The starting design was a 73-residue, three-helix minibinder set against an Activator of Hsp90 ATPase homologue 1/2-like C-terminal domain-containing protein from Bacillales. All structures and outcomes described here were predictions, with no affinity measurements behind them.

Target: MTSQLSNVTKIRINKPAADVFEAFVDPDKLAQFWFAGSGRLEQGRTFIWRYEEYNAEVPIYIAELVQNERIVYHWGGENGGNLVTIKLYPEQPSTTVIEVTEQGFDANANSEQLRQDMIGNKEGWTYMLTCLKGYLEFGVKLRASLVF

Starting binder: NELEDIVEDLMEADDIDDKLRALRRFRDYVEDLIDLGKNSDTPFNKIMRPEFKKLYKDLEEEIREAEEEKRKQ

Here is the predicted structure of the unmutated complex.
């Protein structure tokens, strides 16, 4: 495991940790900024995240779910790829720092492919977390071509 | 982060010039996202690519509409 690499993406959202947590866990809320989810997230189960308009989907396995504090999942299901850890750090009752750590990038892979994978995934998280901020703080749905 | 600043500028734009500036920054940012991950086959990058491409097209349309509105002013 010493040959694994990780990246970290952070954002501050001016909402309580409970609101941030529910935005990921509740499929009705998740769909307002990201995927159509197959159900409310539960520890030890696999769920399907879909973009219906693109007929694209990915299974995710929920390895750990700690109310208002942490969500840990694998891309691609239980035997799938990278592990994602979403941690929520409350700063005052109305502000939360979200820290997303993605682990599992193969340090021994081709260096150009590794760079593309790690940078692409990190920028993808930056985009998604910003969509979440827009949804929670302003009620804006960036993904649906809602441009103000 | 840069995207966060762009979105705030769009939400706070007071006139068409500020809106266009923010929209063009957003489009350029998304173009960079598409390029950065273009050869990545991770599950995350694969599922996000069509989203980024659609966003780029939508931003170009918003820019065209705003440019037309400015021309009428």
């Amino acid at each position: 495991m010493t040959s694994q690499l990780s990246n970290v993406t952070k954002i501050r959202i001016n909402k309580p940790a409970a609101d941030v947590f529910e935005a990921f866990v509740d499929p009705d809320k998740l769909a307002q900024f990201w995927f159509a989810g197959s159900g409310r997230l539960e520890q030890g189960r696999t769920f399907i995240w879909r973009y219906e308009e693109y007929n694209a989907e990915v299974p995710i396995y929920i390895a750990e779910l700690v109310q208002n504090e942490r969500i840990v999942y694998h891309w691609g299901g239980e035997n799938g790829g990278n592990l994602v850890t979403i941690k929520l750090y409350p700063e005052q009752p109305s502000t939360t720092v979200i820290e997303v750590t993605e682990q599992g990038f193969d340090a021994n892979a081709n260096s150009e492919q590794l760079r593309q994978d790690m940078i692409g995934n990190k920028e993808g998280w930056t985009y998604m977390l910003t969509c979440l901020k827009g949804y929670l703080e302003f009620g804006v749905k960036l993904r649906a071509s809602l441009v103000f | 982060n840069e995207l966060e600043d762009i979105v705030e500028d769009l939400m706070e734009a007071d006139d068409i010039d500020d809106k266009l500036r923010a929209l063009r920054r957003f489009r350029d940012y998304v173009e960079d996202l598409i390029d950065l991950g273009k050869n990545s086959d991770t599950p995350f990058n694969k599922i996000m690519r069509p989203e980024f491409k659609k966003l780029y097209k939508d931003l170009e349309e918003e820019i065209r509409e705003a440019e037309e509105e400015k021309r009428k002013q």

The binder's first helix lay near target Thr130, Lys133 and Phe148, while its second helix and the following loop ran along the target helix bearing Asp117 and Glu123. Its third helix faced an aromatic surface that included target Trp34, Tyr51, Tyr54 and Tyr127. Each variant was built on, and compared with, the best binder so far, the working design.

The first variant combined p.Leu3Ile and p.Glu51Val. Binder Leu3 had touched target Tyr127 and Thr130; Glu51 had hydrogen-bonded to target Tyr54 and Tyr127 and formed a salt bridge with Arg143. The pair was predicted to be damaging. Isoleucine kept leucine's partners, whereas valine merely rested against target Tyr51 and Tyr54, making the lost polar network the likelier cause, though neither substitution was tested alone.

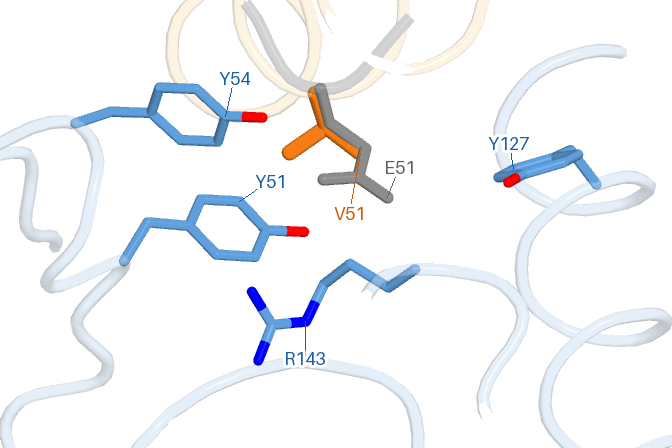
The p.Glu51Val site, with the old side chain gray, the new one orange, and target Tyr51, Tyr54, Tyr127 and Arg143 blue. Each close-up shows one of several predicted models, with close polar atoms joined by dashes; the text goes by what most predictions agree on, which may be fewer bonds.

In p.Phe44Asp, aspartate replaced a ring nestled among target Trp34, Trp75, Asn121, Gly124 and Trp125. This was predicted to be damaging. The binder could not be placed reliably, plausibly because a small charged group cannot fill a tryptophan-lined pocket and is costly to bury.

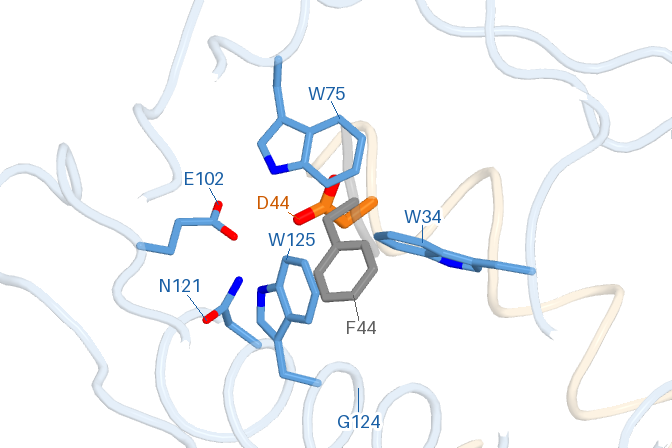
Substitution p.Phe44Asp among target Trp34, Trp75 and Trp125.

Next came p.Asn39Asp with p.Ile47Phe. The asparagine had made a backbone hydrogen bond to target Gln113, and the isoleucine had fitted against target Phe35, Tyr51 and the Ala56–Val58 strand. Together they were predicted to be damaging. The backbone bond survived, but phenylalanine lost the strand, suggesting a poorer match of shape.

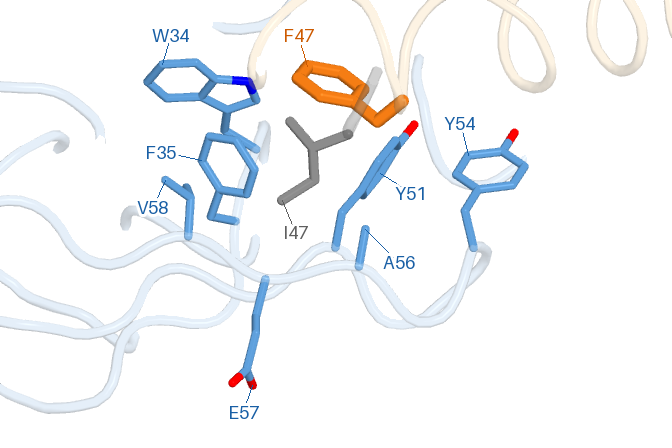
Substitution p.Ile47Phe beside target Phe35, Tyr51 and Ala56–Val58.

Substitutions p.Met48Trp and p.Pro50Ile altered a methionine touching target Tyr51 and Tyr127 and a proline touching target Tyr54. The variant was predicted to be damaging. No dependable binding arrangement emerged; a rigid indole may have been too large for space that suited flexible methionine, although the proline change could have contributed.

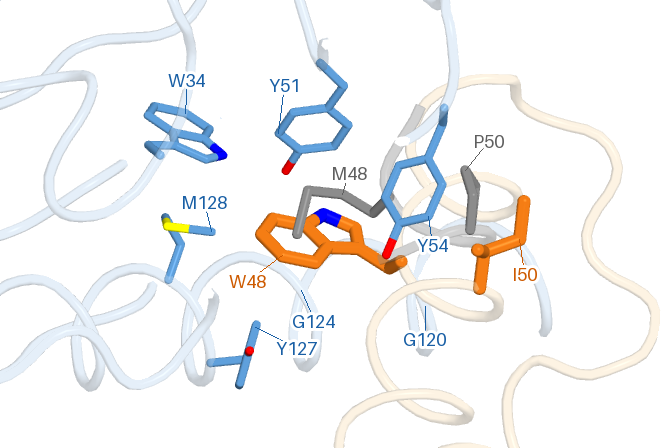
Substitutions p.Met48Trp and p.Pro50Ile near target Tyr51, Tyr54 and Tyr127.

With p.Glu4Ala, the binder gave up a glutamate that lay against target Ile11 and paired with Lys133. The change was predicted to be tolerated, with no clear gain, and was not kept. Alanine only grazed target Thr130, so the salt bridge appeared dispensable, perhaps offset by new packing elsewhere against target Leu142 and Leu146.

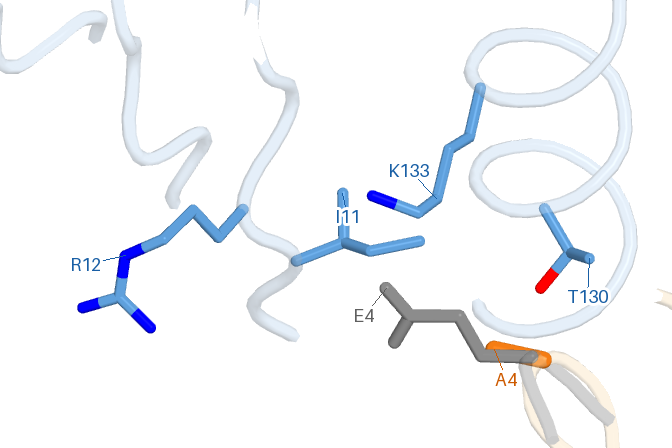
Substitution p.Glu4Ala near target Ile11, Thr130 and Lys133.

Substitution p.Phe52Leu replaced a ring resting on target Tyr127. It was predicted to be tolerated but neutral, leaving the starting design in place. Leucine reached the same tyrosine, suggesting that this contact did not strictly require an aromatic partner.

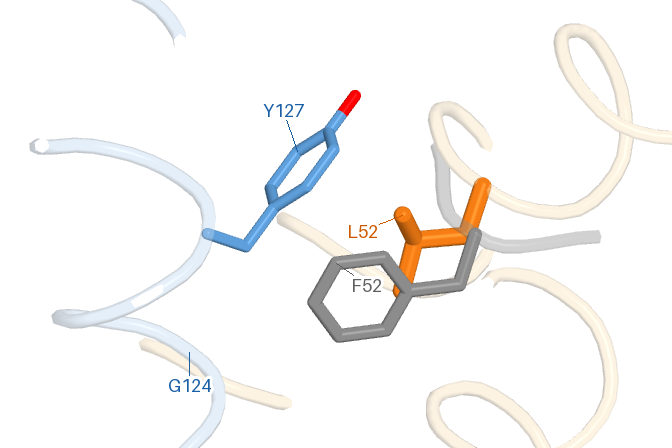
Substitution p.Phe52Leu beside target Gly124 and Tyr127.

The next variant joined p.Val7Leu to p.Asp35Glu. The valine had only brushed target Thr130 and Leu142, and the aspartate had no lasting contact. The combination was predicted to be advantageous and became the working design. Leucine now settled against target Phe138 and Leu142, while glutamate remained off the interface. Longer hydrophobic reach seemed the likelier explanation, but the two substitutions were never separated.

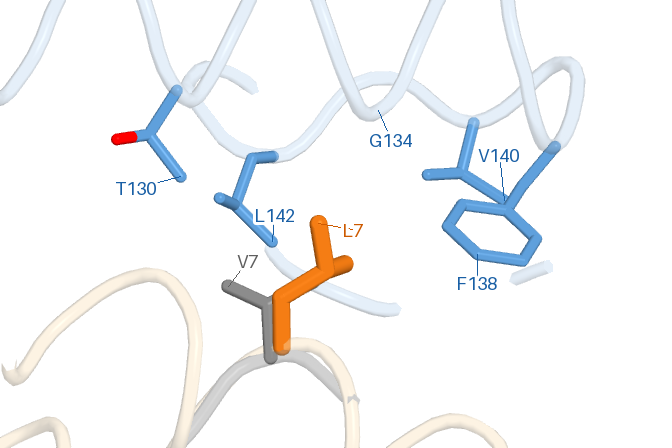
Substitution p.Val7Leu near target Thr130, Phe138 and Leu142.

On this background, p.Tyr29Met removed a ring that skimmed target Glu123, Thr126 and Tyr127. It was predicted to be damaging. Methionine found no stable partner, and binder Leu33 lost target Tyr127, so the ring may have supported neighbouring packing.

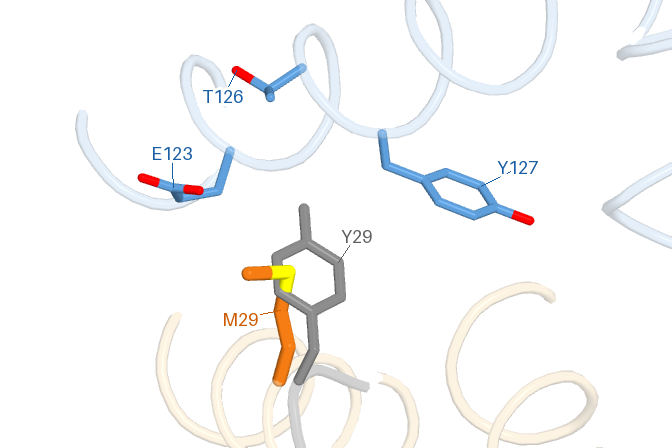
Substitution p.Tyr29Met opposite target Glu123, Thr126 and Tyr127.

At the binder's amino terminus, p.Asn1Ser shortened a residue that touched target Thr126 and hydrogen-bonded to Thr130. Predicted to be tolerated without benefit, it was not adopted. Serine scarcely reached either threonine, implying that these terminal contacts mattered little.

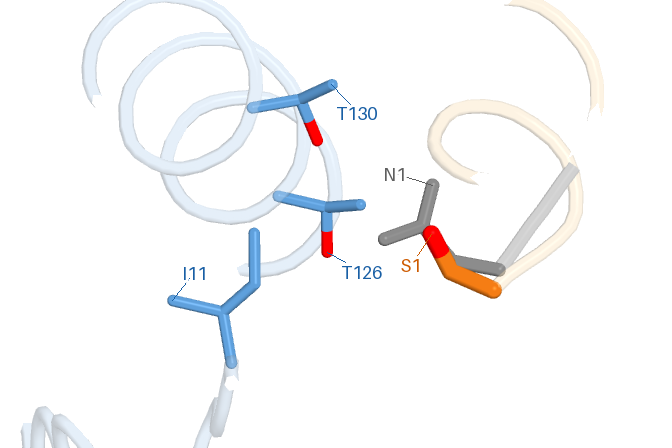
Substitution p.Asn1Ser near target Thr126 and Thr130.

Another variant carried p.Thr42Leu and p.Ile47Tyr. The threonine had touched target Asp117 and hydrogen-bonded to Asn121; the isoleucine had spanned target Phe35, Tyr51 and Ala56–Val58. This pairing was predicted to be damaging. Leucine met target Phe105 and Asp117 but lost the hydrogen bond, while tyrosine bonded to the backbone of target Glu57 and left Phe35. Either loss could have outweighed the new contacts.

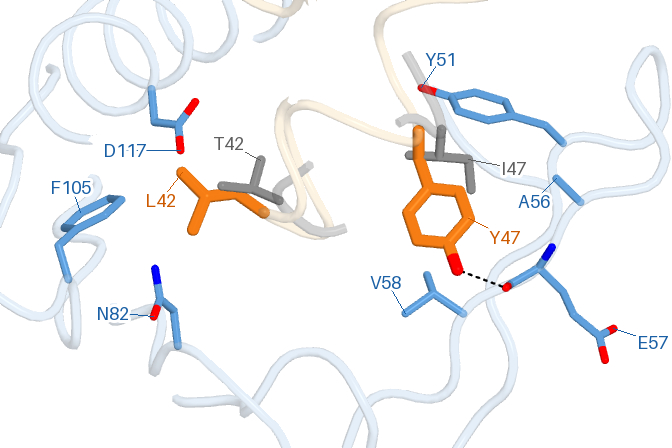
Substitutions p.Ile47Tyr and p.Thr42Leu with target Tyr51, Glu57, Phe105 and Asp117.

In the first helix, p.Leu3Trp and p.Leu7Gln were made together. Binder Leu3 had contacted target Tyr127, Thr130 and Leu142, and binder Leu7 had contacted target Phe138 and Leu142. The result was predicted to be severely damaging. The binder shifted, with tryptophan against target Thr126 and Tyr127 and glutamine disengaged. Extra bulk at one position and polarity at the other probably unseated the helix's hydrophobic face.

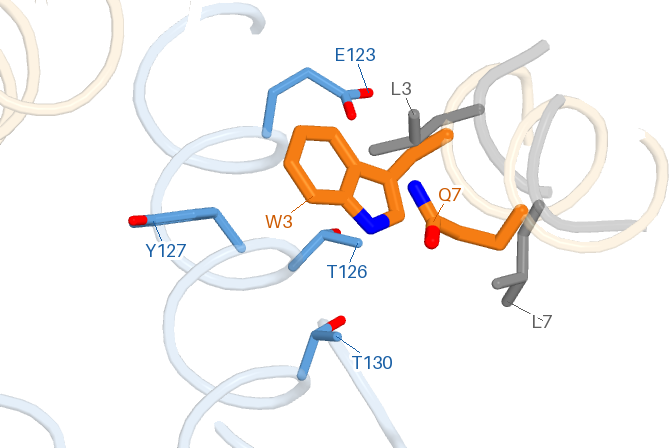
Substitutions p.Leu3Trp and p.Leu7Gln near target Thr126, Tyr127 and Thr130, with the old binder laid onto the new pose.

In the binder's loop, p.Asp41Tyr changed a residue in glancing contact with target Gln113 and Asp117. It was predicted to be damaging. Tyrosine still only brushed Asp117, which explained little, but binder Thr42 lost its hold on target Asn121, hinting at a disturbed loop.

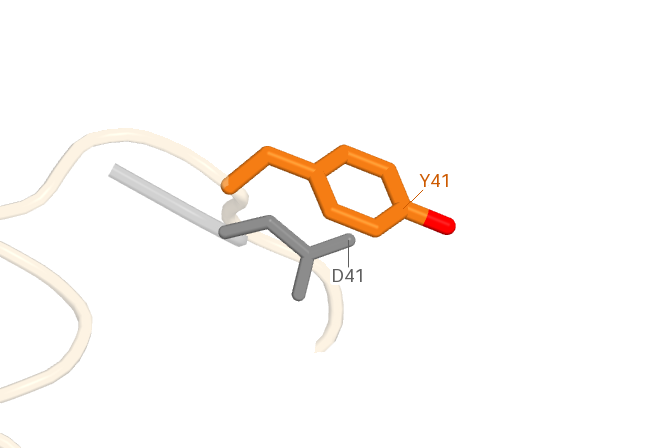
Substitution p.Asp41Tyr, with no target residue close enough to be drawn.

Substitution p.Glu4Ile revisited the glutamate beside target Ile11 and Lys133. This one was predicted to be damaging. Isoleucine kept both neighbours without the salt bridge. Because alanine had shed that bridge at no apparent cost, a β-branched side chain may instead have sat awkwardly at the start of the helix.

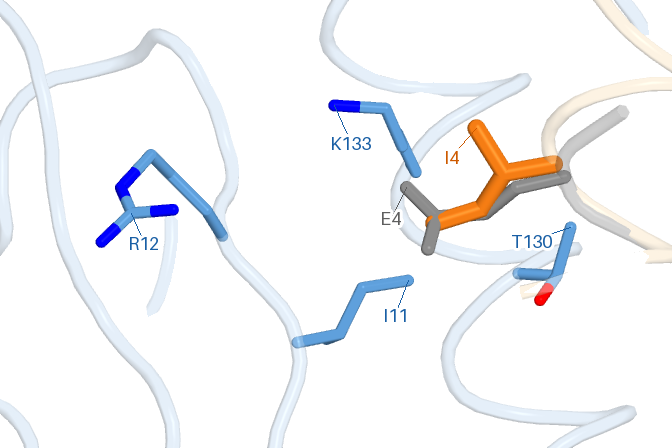
Substitution p.Glu4Ile beside target Ile11 and Lys133.

Then p.Tyr29Gln accompanied p.Met48Val. The tyrosine had lightly touched target Glu123, Thr126 and Tyr127, while the methionine had extended to target Tyr51, Tyr127 and Met128. The two were predicted to be damaging in combination. Glutamine made no persistent contact and valine reached only target Gly124, so the missing ring, an underfilled hollow, or both may have been responsible.

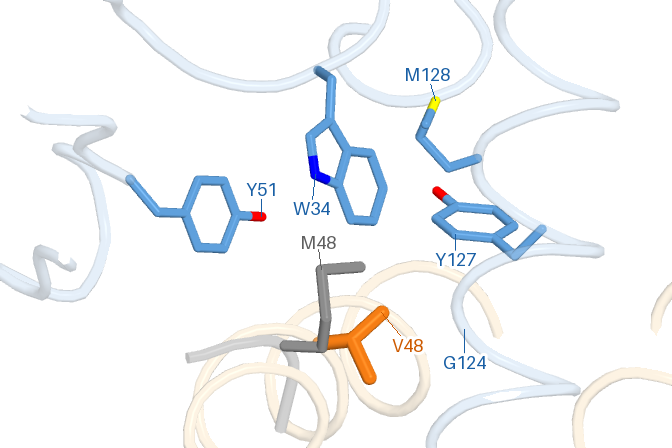
Substitution p.Met48Val among target Tyr51, Gly124, Tyr127 and Met128.

In the third helix, p.Lys54Ile replaced a lysine lying against target Tyr54. It was predicted to be advantageous and entered the working design. Isoleucine retained the tyrosine and added target Ala144; a compact nonpolar group probably suited this ring and methyl group better than a flexible, charged one.

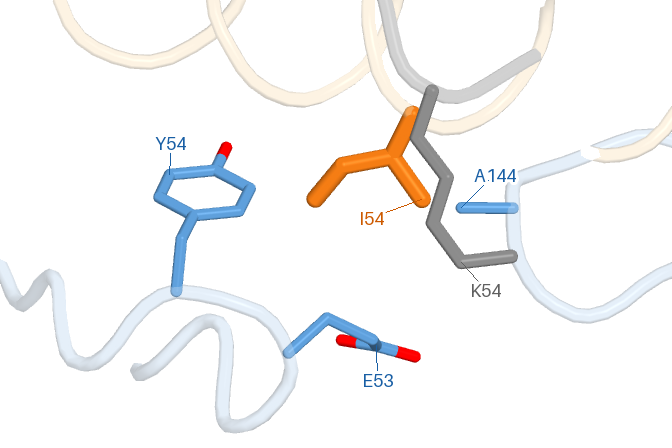
Substitution p.Lys54Ile near target Glu53, Tyr54 and Ala144.

Substitution p.Phe52Tyr added a hydroxyl to the ring contacting target Tyr127. This was predicted to be advantageous and was carried forward. The new tyrosine kept the same partner without hydrogen-bonding to the target, so its own contacts did not explain the gain. Packing appeared between binder Ser40 and target Asp117, and between binder Pro43 and target Trp75, possibly reflecting subtle reseating.

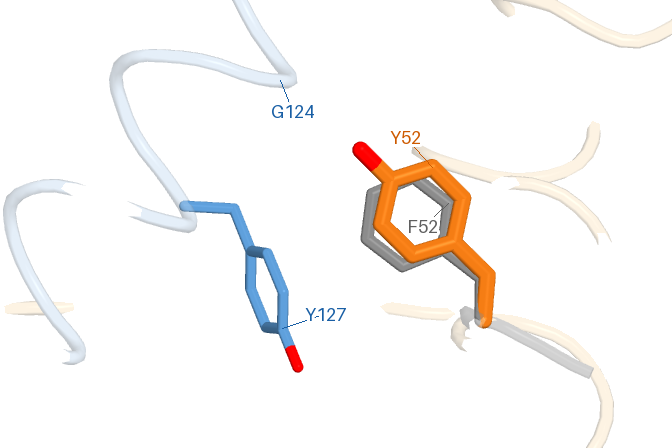
Substitution p.Phe52Tyr beside target Gly124 and Tyr127.

The pair p.Glu4Asp and p.Pro50Val changed the glutamate at target Ile11 and Lys133 and the proline at target Tyr54. It was predicted to be tolerated, leaving the working design unchanged. Aspartate kept the salt bridge but lost Ile11, and valine touched target Tyr51 as well as Tyr54. The effects may have been small or may have cancelled.

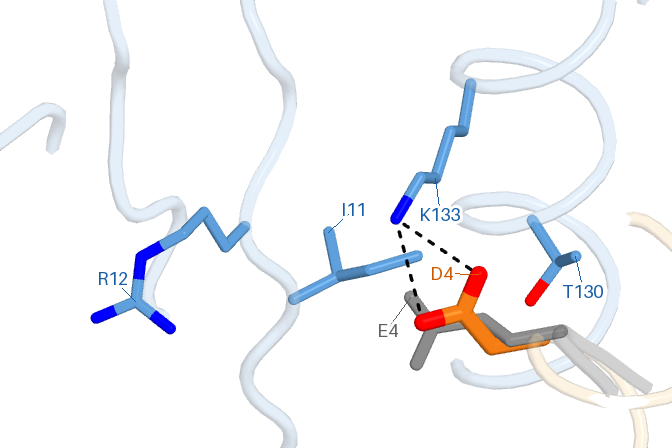
Substitution p.Glu4Asp near target Ile11 and Lys133.

At the start of the third helix, p.Pro43Leu replaced a proline leaning on target Trp75. The substitution was predicted to be tolerated, made no appreciable difference and was not retained. Leucine met the same tryptophan, which apparently accepted either nonpolar side chain.

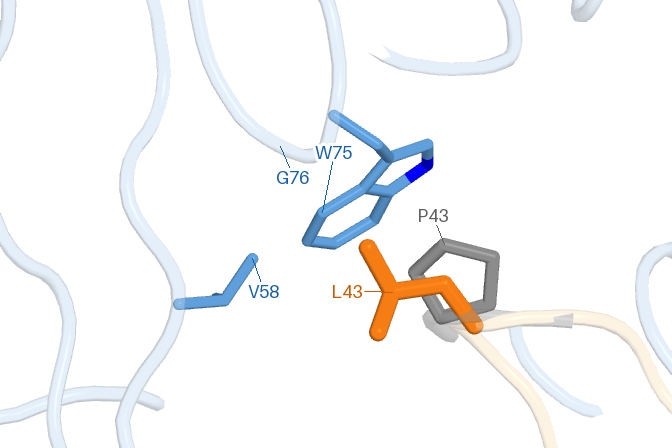
Substitution p.Pro43Leu beside target Val58, Trp75 and Gly76.

The best design overall carried p.Val7Leu, p.Asp35Glu, p.Phe52Tyr and p.Lys54Ile. Together these were predicted to be strongly advantageous over the start, and the interface was modelled with confidence.

Final binder: NELEDILEDLMEADDIDDKLRALRRFRDYVEDLIELGKNSDTPFNKIMRPEYKILYKDLEEEIREAEEEKRKQ

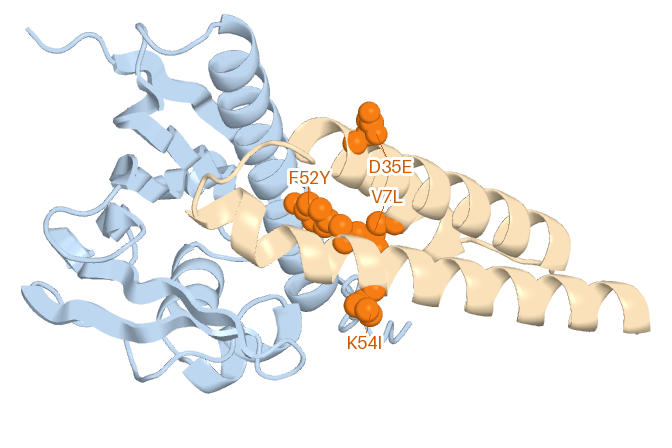
The final complex, with the target pale blue, the binder pale orange and side chains differing from the start as orange spheres.

For this target, the predictions favored closely fitted hydrophobic side chains along the binder's third helix: Phe44 in the tryptophan pocket, Ile47 against the strand, flexible Met48 between the target's tyrosines, and Ile54 beside target Tyr54 and Ala144. Tyrosine was preferred at binder position 52. They also favored leucines at binder positions 3 and 7, a ring at 29, and the polar links from binder Thr42 to target Asn121 and from binder Glu51 to target Tyr127 and Arg143, although several of these preferences rested on paired substitutions. Binder positions 1 and 43 were more forgiving, and position 4 accepted alanine or an acidic residue. The predictions argued against aspartate at binder position 44, tyrosine at 41 and isoleucine at 4, and, from paired changes only, against aromatics at 47, much larger or shorter residues at 48, and bulk at 3 combined with polarity at 7.